# Reshaping a nanobody against a DUF4406 domain-containing protein

The nanobody covered a surface of its target, a DUF4406 domain-containing protein, where a helix lies beside a β-sheet with an exposed edge. All structures and outcomes here were computed predictions, not laboratory measurements.

Target sequence: MKPKIYIAGPISSRPTTFKRYFNVMADHLLAADCIPLNPAILPDGLTDPQYMDICFAMIRAADGIHLLEGWEKSKGALAELAYAEKLGLAIAKD

Starting nanobody: QVQLVESGGALVQPGGSLRLSCAASGFTFSSYVMRWYRQAPGKEREWVAAISGKDSRTTYEDSVKGRFTISRDDARNTVYLQMNSLKPEDTAVYYCAAFSAESVRSAGPGGTWYHWGQGTQVTVSS

In silico complex, binder last:
């Protein structure tokens, strides 16, 4: 089966450009015969807890997590990494 | 097995140019996503550039965009990083990294799926 990779990284610090970084990583994962679990596909208009609930469900479905450049200063990405570590996912950090 | 070997690191003056190479072996190169990272003394490793295998789609870290170019030659199983307009802040050990679906499948719990080269030193100094 194709491995499922959740993409984590800064969103709120880059509100106009973040989708580009997430979507290029998703395209690279597709080209590598992986399934990207990409939070950038989610619609605007949810609260932060609602986004986190959906994203944590994606992480539970994943085989690994990829942390995009700038992840160290993103509270959302750090929470997602901690969850992924607890679940025993494979980890790649930019 | 997958091996990545970087070459081309050197001492150059500011404003100079340098081309790094990363020779890959051990798997079908066209299925691999290839990436360059760098690590300056006393700093954490940072991502620099990436290129996909299928469509050769590139992406760059903002501070190198317009100065660095990543490319691949699938016939030679080699990825390149052309570095122009070099600055002292580009001084670092540069690492080639790669992954594919197989490397993800092979990672254990908490493990990483990237294959890494040994690094090549680039020094930009007047």
């Amino acid at each position: 089966m194709k491995p499922k990779i959740y993409i984590a990284g800064p969103i709120s610090s880059r509100p106009t450009t973040f989708k580009r970084y997430f979507n290029v990583m998703a395209d690279h994962l597709l080209a590598a015969d992986c399934i990207p679990l990409n939070p950038a596909i989610l619609p605007d208009g949810l609260t932060d807890p609602q986004y986190m609930d959906i994203c944590f469900a994606m992480i539970r479905a994943a085989d690994g997590i990829h942390l995009l450049e700038g992840w160290e200063k993103s509270k959302g990405a750090l929470a997602e990494l901690a969850y992924a570590e607890k679940l025993g996912l494979a980890i790649a950090k930019d | 097995q997958v091996q990545l070997v970087e070459s081309g690191g050197a001492l150059v003056q500011p404003g100079g140019s340098l081309r790094l190479s990363c020779a890959a072996s051990g798997f079908t190169f066209s299925s691999y996503v290839m990436r360059w990272y760098r690590q300056a003394p006393g700093k954490e490793r940072e991502w620099v550039a990436a290129i996909s295998g299928k469509d050769s789609r590139t992406t760059y870290e903002d501070s190198v965009k317009g100065r660095f170019t990543i490319s691949r030659d699938d016939a030679r199983n080699t990825v390149y990083l052309q570095m122009n307009s070099l600055k002292p802040e580009d001084t670092a050990v540069y690492y080639c990294a790669a992954f594919s679906a197989e490397s993800v499948r092979s990672a254990g719990p908490g493990g990483t799926w990237y294959h890494w080269g040994q690094g090549t030193q680039v020094t930009v100094s007047s």

Residues are numbered sequentially along each chain. Initially, the binder's CDR1 and CDR2 loops faced the target helix around H28, while CDR3 ran along the target's edge strand at A90, I91 and A92.

## Mutant 1: F99N/R105I

The F99N/R105I variant's predicted affinity for the target decreased. In CDR3, asparagine gave up the phenyl ring's packing against target M25 and L29, while isoleucine lost arginine's hydrogen bond to the target M1 backbone. Either loss could have been responsible.

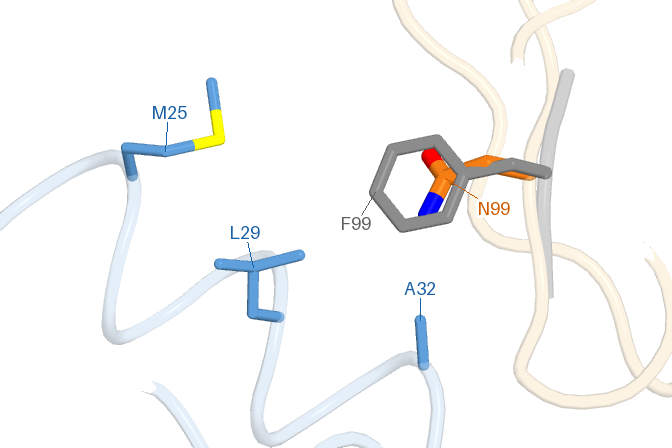
F99N near target M25, L29 and A32, with the old side chain gray, the new orange and target residues blue. Here and below, any dashes link polar atoms that lie close in one sampled model; the discussion ignores those that don't recur across predictions.

## Mutant 2: V104L/W113Y

Bearing V104L/W113Y, the binder was predicted to bind with about unchanged strength. Leucine preserved contact with target P3 and I5. Tyrosine covered much of tryptophan's site on the sheet and hydrogen-bonded to target H66, suggesting that a smaller ring sufficed. The starting design was retained.

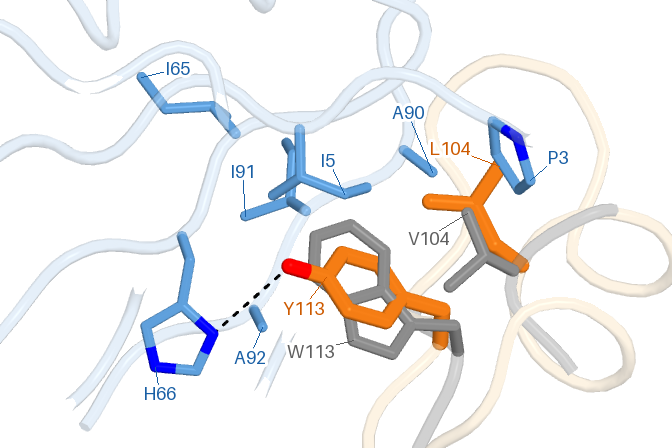
V104L/W113Y beside target P3, I5, H66 and I91.

## Mutant 3: G110F/W113I

With G110F/W113I, affinity was expected to decrease. Phenylalanine added contacts with target E85 and G88, but isoleucine no longer reached target I5 or H66. A short, branched side chain probably spanned the sheet less well than a ring.

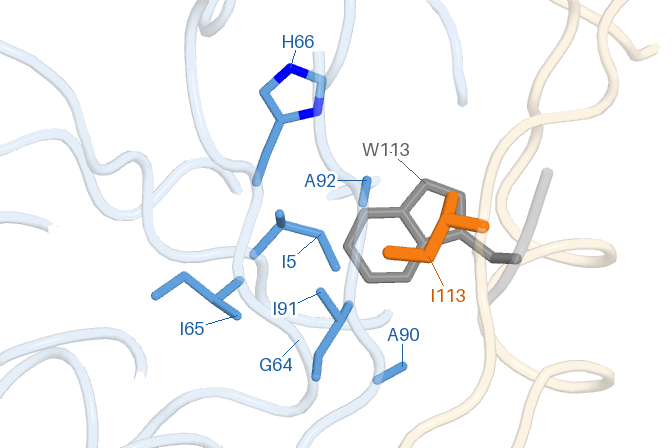
W113I among target I5, H66, A90, I91 and A92.

## Mutant 4: K54I/V104R/G111F

The K54I/V104R/G111F mutant was a far weaker binder in the prediction. It could not be placed reliably, so no new contacts explained the result. Arginine may have been unsuited to valine's nonpolar site at target P3 and I5, or phenylalanine may have disturbed the backbone pairing with target I91.

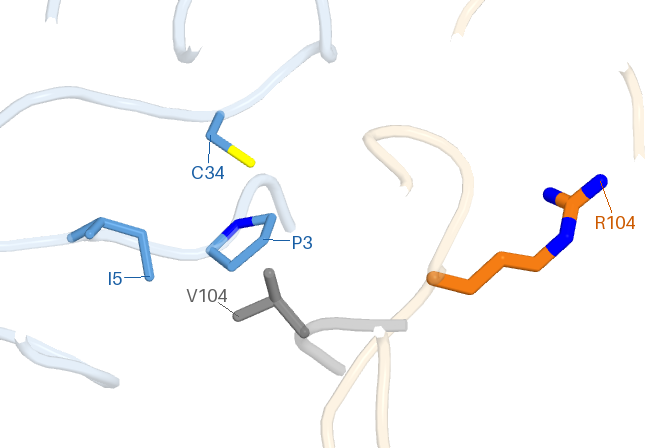
V104R laid onto the earlier pose, near target P3, I5 and C34.

## Mutant 5: S31T

The S31T variant's computed affinity increased, making it the best design so far. This CDR1 serine had only grazed target A32, and threonine made no lasting contact. Binder W113 gained target L29 while losing other neighbors, but the contacts offered no clear explanation.

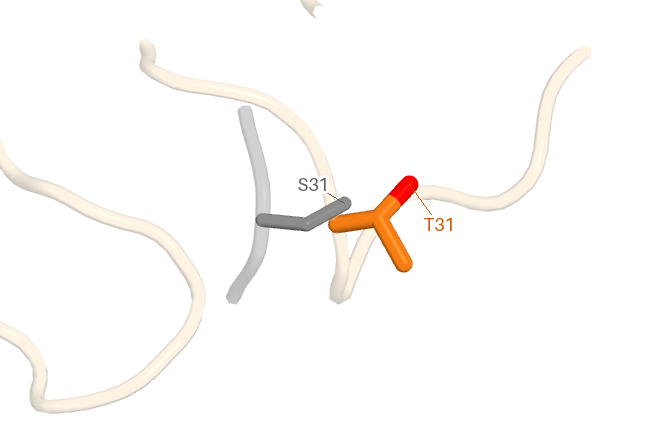
S31T, with no target residue close enough to draw.

## Mutant 6: A101N/G110F

Carrying A101N/G110F, the binder had about the same modelled strength, and neither substitution was kept. Asparagine exchanged alanine's packing and backbone bond with target A32 for a hydrogen bond to the target D33 backbone. Phenylalanine again met target E85 and G88, so gains and losses may have balanced.

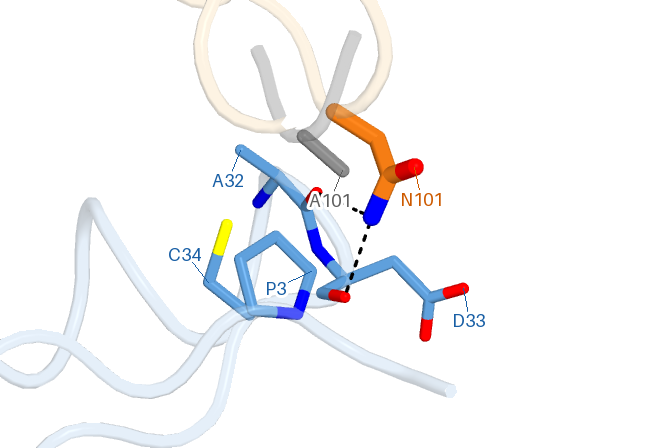
A101N beside target P3, A32, D33 and C34.

## Mutant 7: K54Q/A101E/R105W

With K54Q/A101E/R105W, affinity was expected to fall sharply. The binder adopted a different pose, with position 105 leaving target M1 and P3 for the helix at V24, M25 and H28. Repulsion between the new glutamate and target D33 may have disfavored the original arrangement.

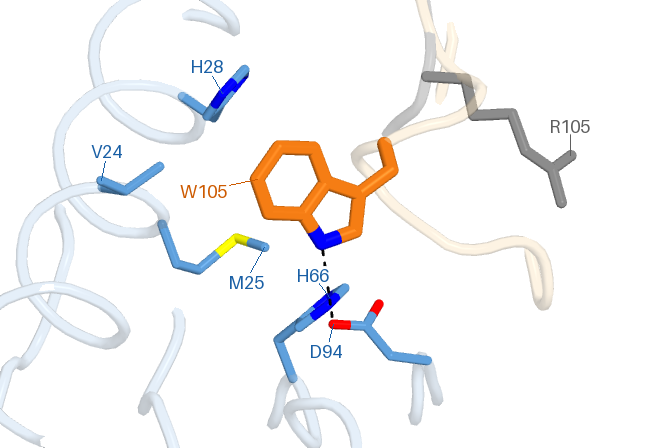
R105W near target V24, M25, H28 and D94, with the old binder laid onto the new pose.

## Mutant 8: T112D/W113F

The T112D/W113F mutant was a stronger predicted binder and became the best design so far. Phenylalanine kept most of tryptophan's contacts, and its backbone bonded to target I91, while binder Y114 gained a hydrogen bond to target H66. Aspartate, like threonine, only brushed the strand. The compact ring may have seated CDR3 better, although neither substitution was tested alone.

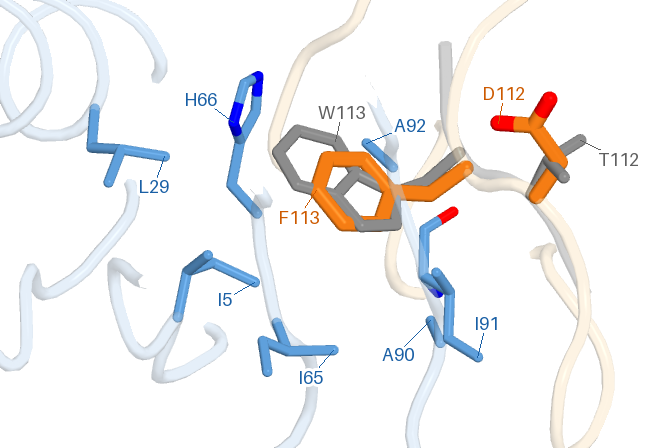
T112D/W113F against target I5, H66, I91 and A92.

## Mutant 9: T59L/P109Y

The T59L/P109Y variant's predicted affinity decreased. In CDR2, leucine kept contact with target V24 but traded H28 for Y21. Tyrosine touched target G88 just as proline had. Losing either threonine's fit against the helix or proline's rigidity could have mattered.

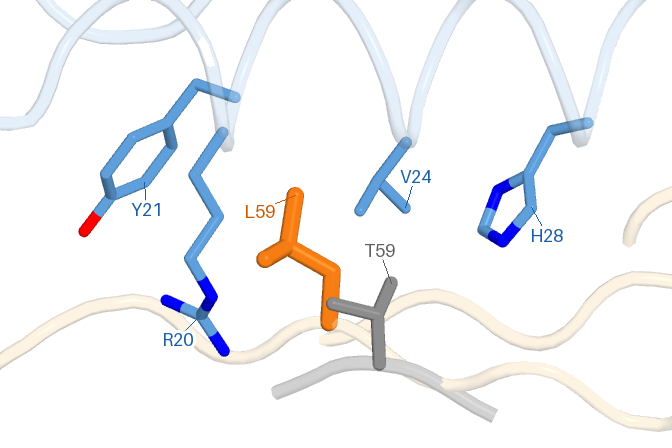
T59L near target Y21, V24 and H28.

## Mutant 10: S52N/F99Y

Bearing S52N/F99Y, the binder was modelled to bind about as strongly, and the pair was set aside. Asparagine settled against target A31. Tyrosine kept phenylalanine's contacts with target M25, L29 and A32 and added H28, suggesting that this patch accepted either ring.

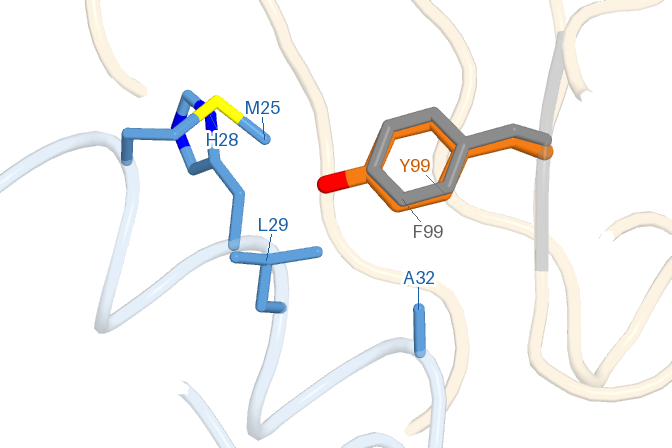
F99Y against target M25, H28, L29 and A32.

## Mutant 11: G110S/Y114W

With G110S/Y114W, affinity was expected to decrease. Serine preserved the backbone bonds to target G88 and L89. Tryptophan lost tyrosine's hydrogen bond to target H66, and binder F113 also lost contact with that histidine, perhaps through crowding. The salt bridge from binder R57 to target D27 disappeared too.

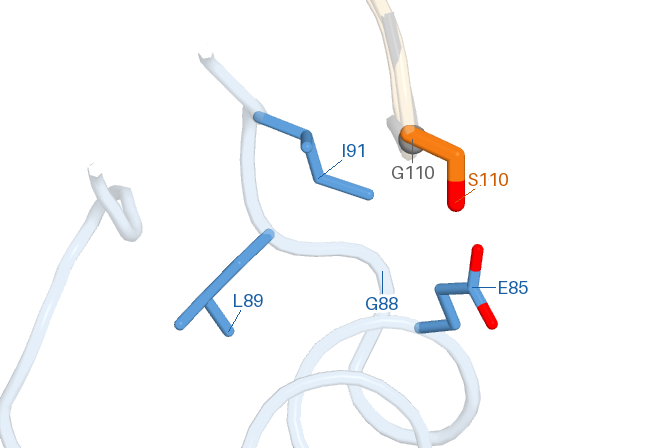
G110S beside target E85, G88, L89 and I91.

## Mutant 12: D112V/F113M

Relative to the best design so far, D112V/F113M was a far weaker predicted binder. Methionine held the edge strand but lost target H66, while valine, like aspartate, made only glancing contact. A flexible chain probably replaced the ring poorly, though removing aspartate's charge may also have contributed.

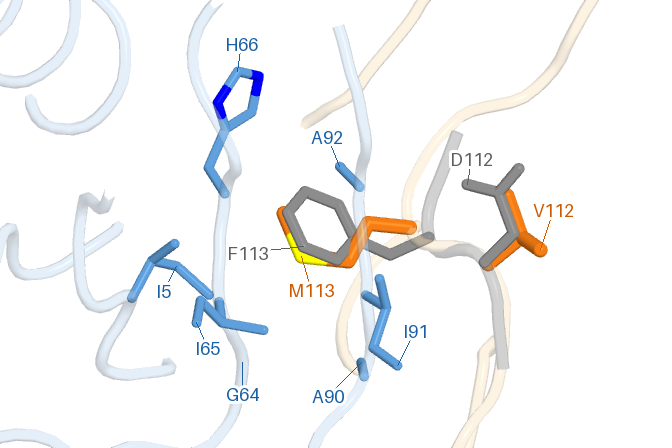
D112V/F113M near target I5, H66, I91 and A92.

## Mutant 13: P109Q/Y114N

The P109Q/Y114N variant's computed affinity was roughly maintained, and it was not carried forward. Glutamine only skimmed the target loop around G88, and asparagine kept target A92 while losing H66. Neither the proline nor tyrosine's hydrogen bond appeared essential, although new contacts elsewhere may have compensated.

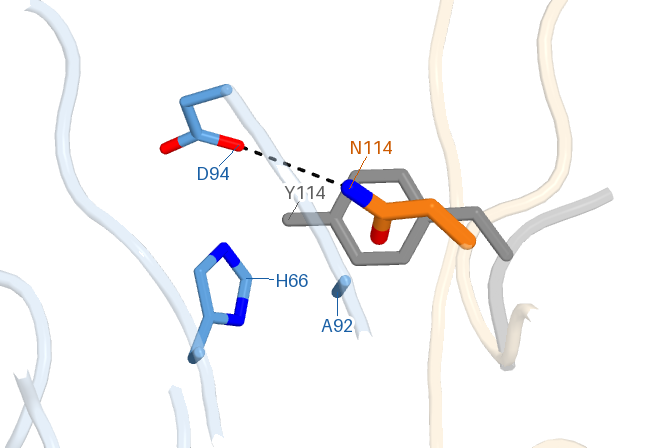
Y114N near target H66, A92 and D94.

## Mutant 14: S52T/S56R/Y114M

Bearing S52T/S56R/Y114M, the binder was predicted to bind more strongly and became the best design so far. In CDR2, threonine firmed up contact with target A31, while arginine found no steady partner. Methionine kept target A92 but released H66. In the framework, binder E44 gained a salt bridge to target K73, and binder E61 a hydrogen bond to target Y21. The benefit may have been indirect and could not be assigned to one substitution.

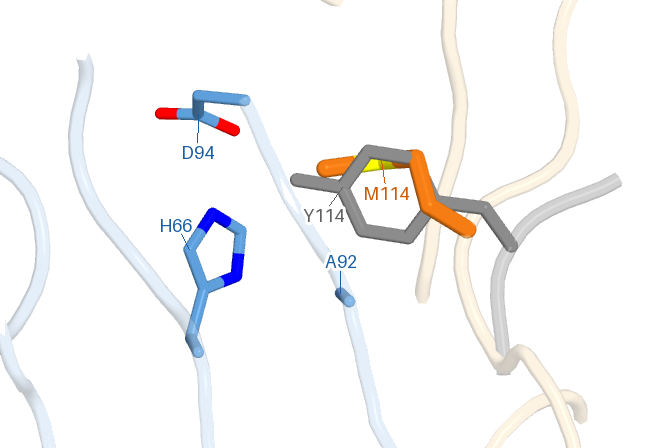
Y114M near target H66, A92 and D94.

## Mutant 15: A101L

With A101L, affinity was expected to decrease. Leucine still touched target P3 but lost D33 and the backbone bond to A32, and binder V33 lost target A31 and A32. Asparagine had shed the same bond without a net penalty in mutant 6, so leucine's nonpolar bulk was perhaps the greater problem.

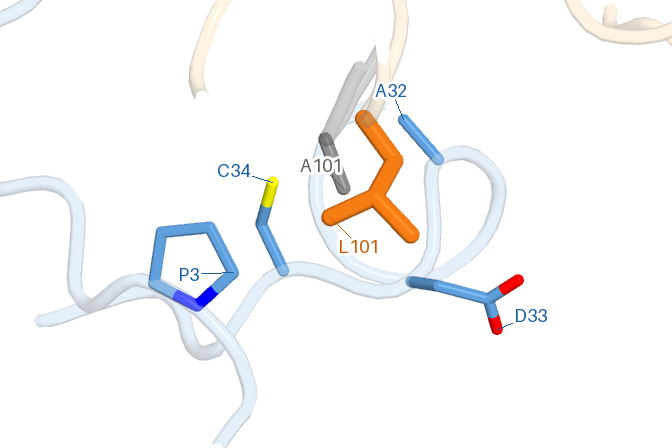
A101L beside target P3, A32, D33 and C34.

## Mutant 16: F113Y

The F113Y mutant was predicted to be about equally effective as a binder, so phenylalanine stayed. Tyrosine preserved the ring's contacts and added a hydrogen bond to target H66. That bond may only have repaid the cost of removing the hydroxyl from water.

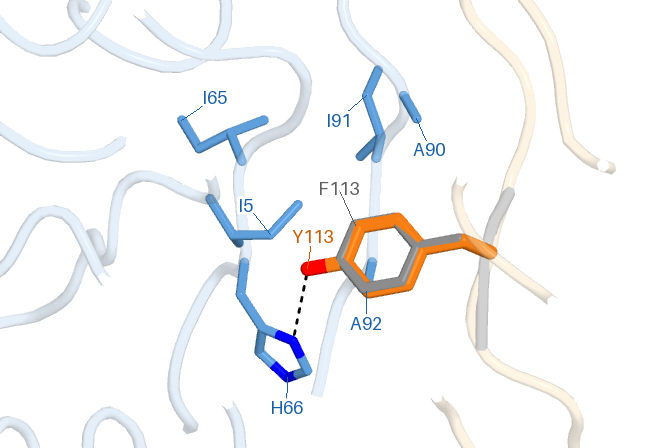
F113Y among target I5, I65, H66 and I91.

## Mutant 17: T59I/S100D

The T59I/S100D variant's modelled affinity decreased. Isoleucine touched target H28 but could not supply threonine's hydrogen bond to it, and lost target V24. Aspartate, like serine, lay loosely by target A32 and C34, where its charge may have been unwelcome near target D33.

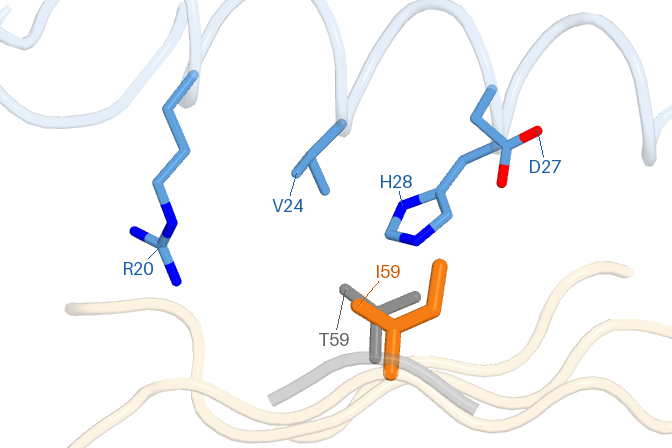
T59I near target V24, D27 and H28.

## Mutant 18: R35N/R105K/G111R

Bearing R35N/R105K/G111R, the binder was predicted to bind less strongly. Asparagine lost CDR1's light contact with target M25 and H28, and lysine kept arginine's charge but not its hydrogen bond to target M1. Position 111 still paired with target I91, but binder G110 lost its bond to target G88, possibly reflecting strain in the loop.

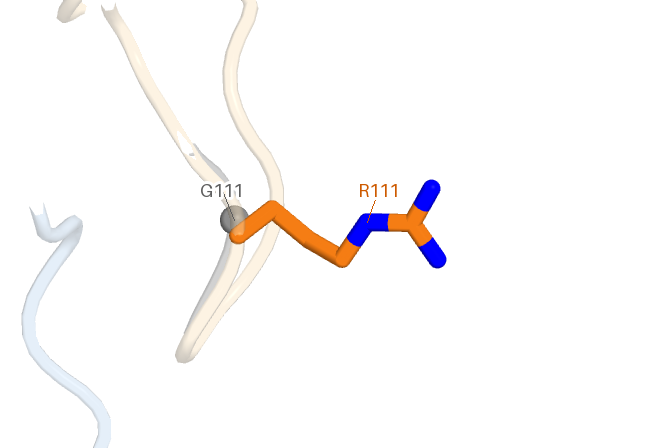
G111R, with no target residue close enough to draw.

## The final design and what the target favors

The best design overall was mutant 14, which carried S31T/S52T/S56R/T112D/W113F/Y114M. It was predicted to bind far better than the start, with a confidently modelled interface.

Final sequence: QVQLVESGGALVQPGGSLRLSCAASGFTFSTYVMRWYRQAPGKEREWVAAITGKDRRTTYEDSVKGRFTISRDDARNTVYLQMNSLKPEDTAVYYCAAFSAESVRSAGPGGDFMHWGQGTQVTVSS

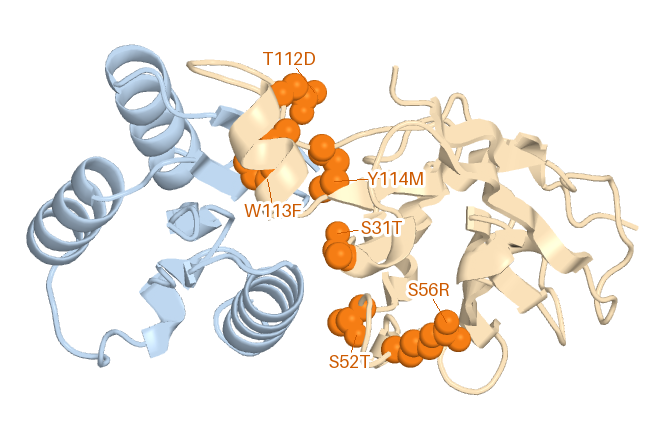
The final complex, with the target pale blue, the binder pale orange and side chains that differ from the start as orange spheres.

The predictions favored a CDR3 that paired its backbone with target G88, L89 and I91 and supplied two aromatic anchors. Phenylalanine or tyrosine served at binder 99, against the helix, and at binder 113, across the sheet. Around them, the favored binder kept a small A101, an aliphatic residue at 104, R105 to reach the target's N-terminus, glycine at 111, and a small, polar T59 beside target H28. Binder 114 needed no ring, and threonine at 31 helped without steady contact.

The predictions disfavored leucine at binder 101. Nonaromatic residues at 99 or 113, larger hydrophobic residues at 59, and replacements of R105 or G111 also appeared best avoided, though each was tested only alongside other substitutions.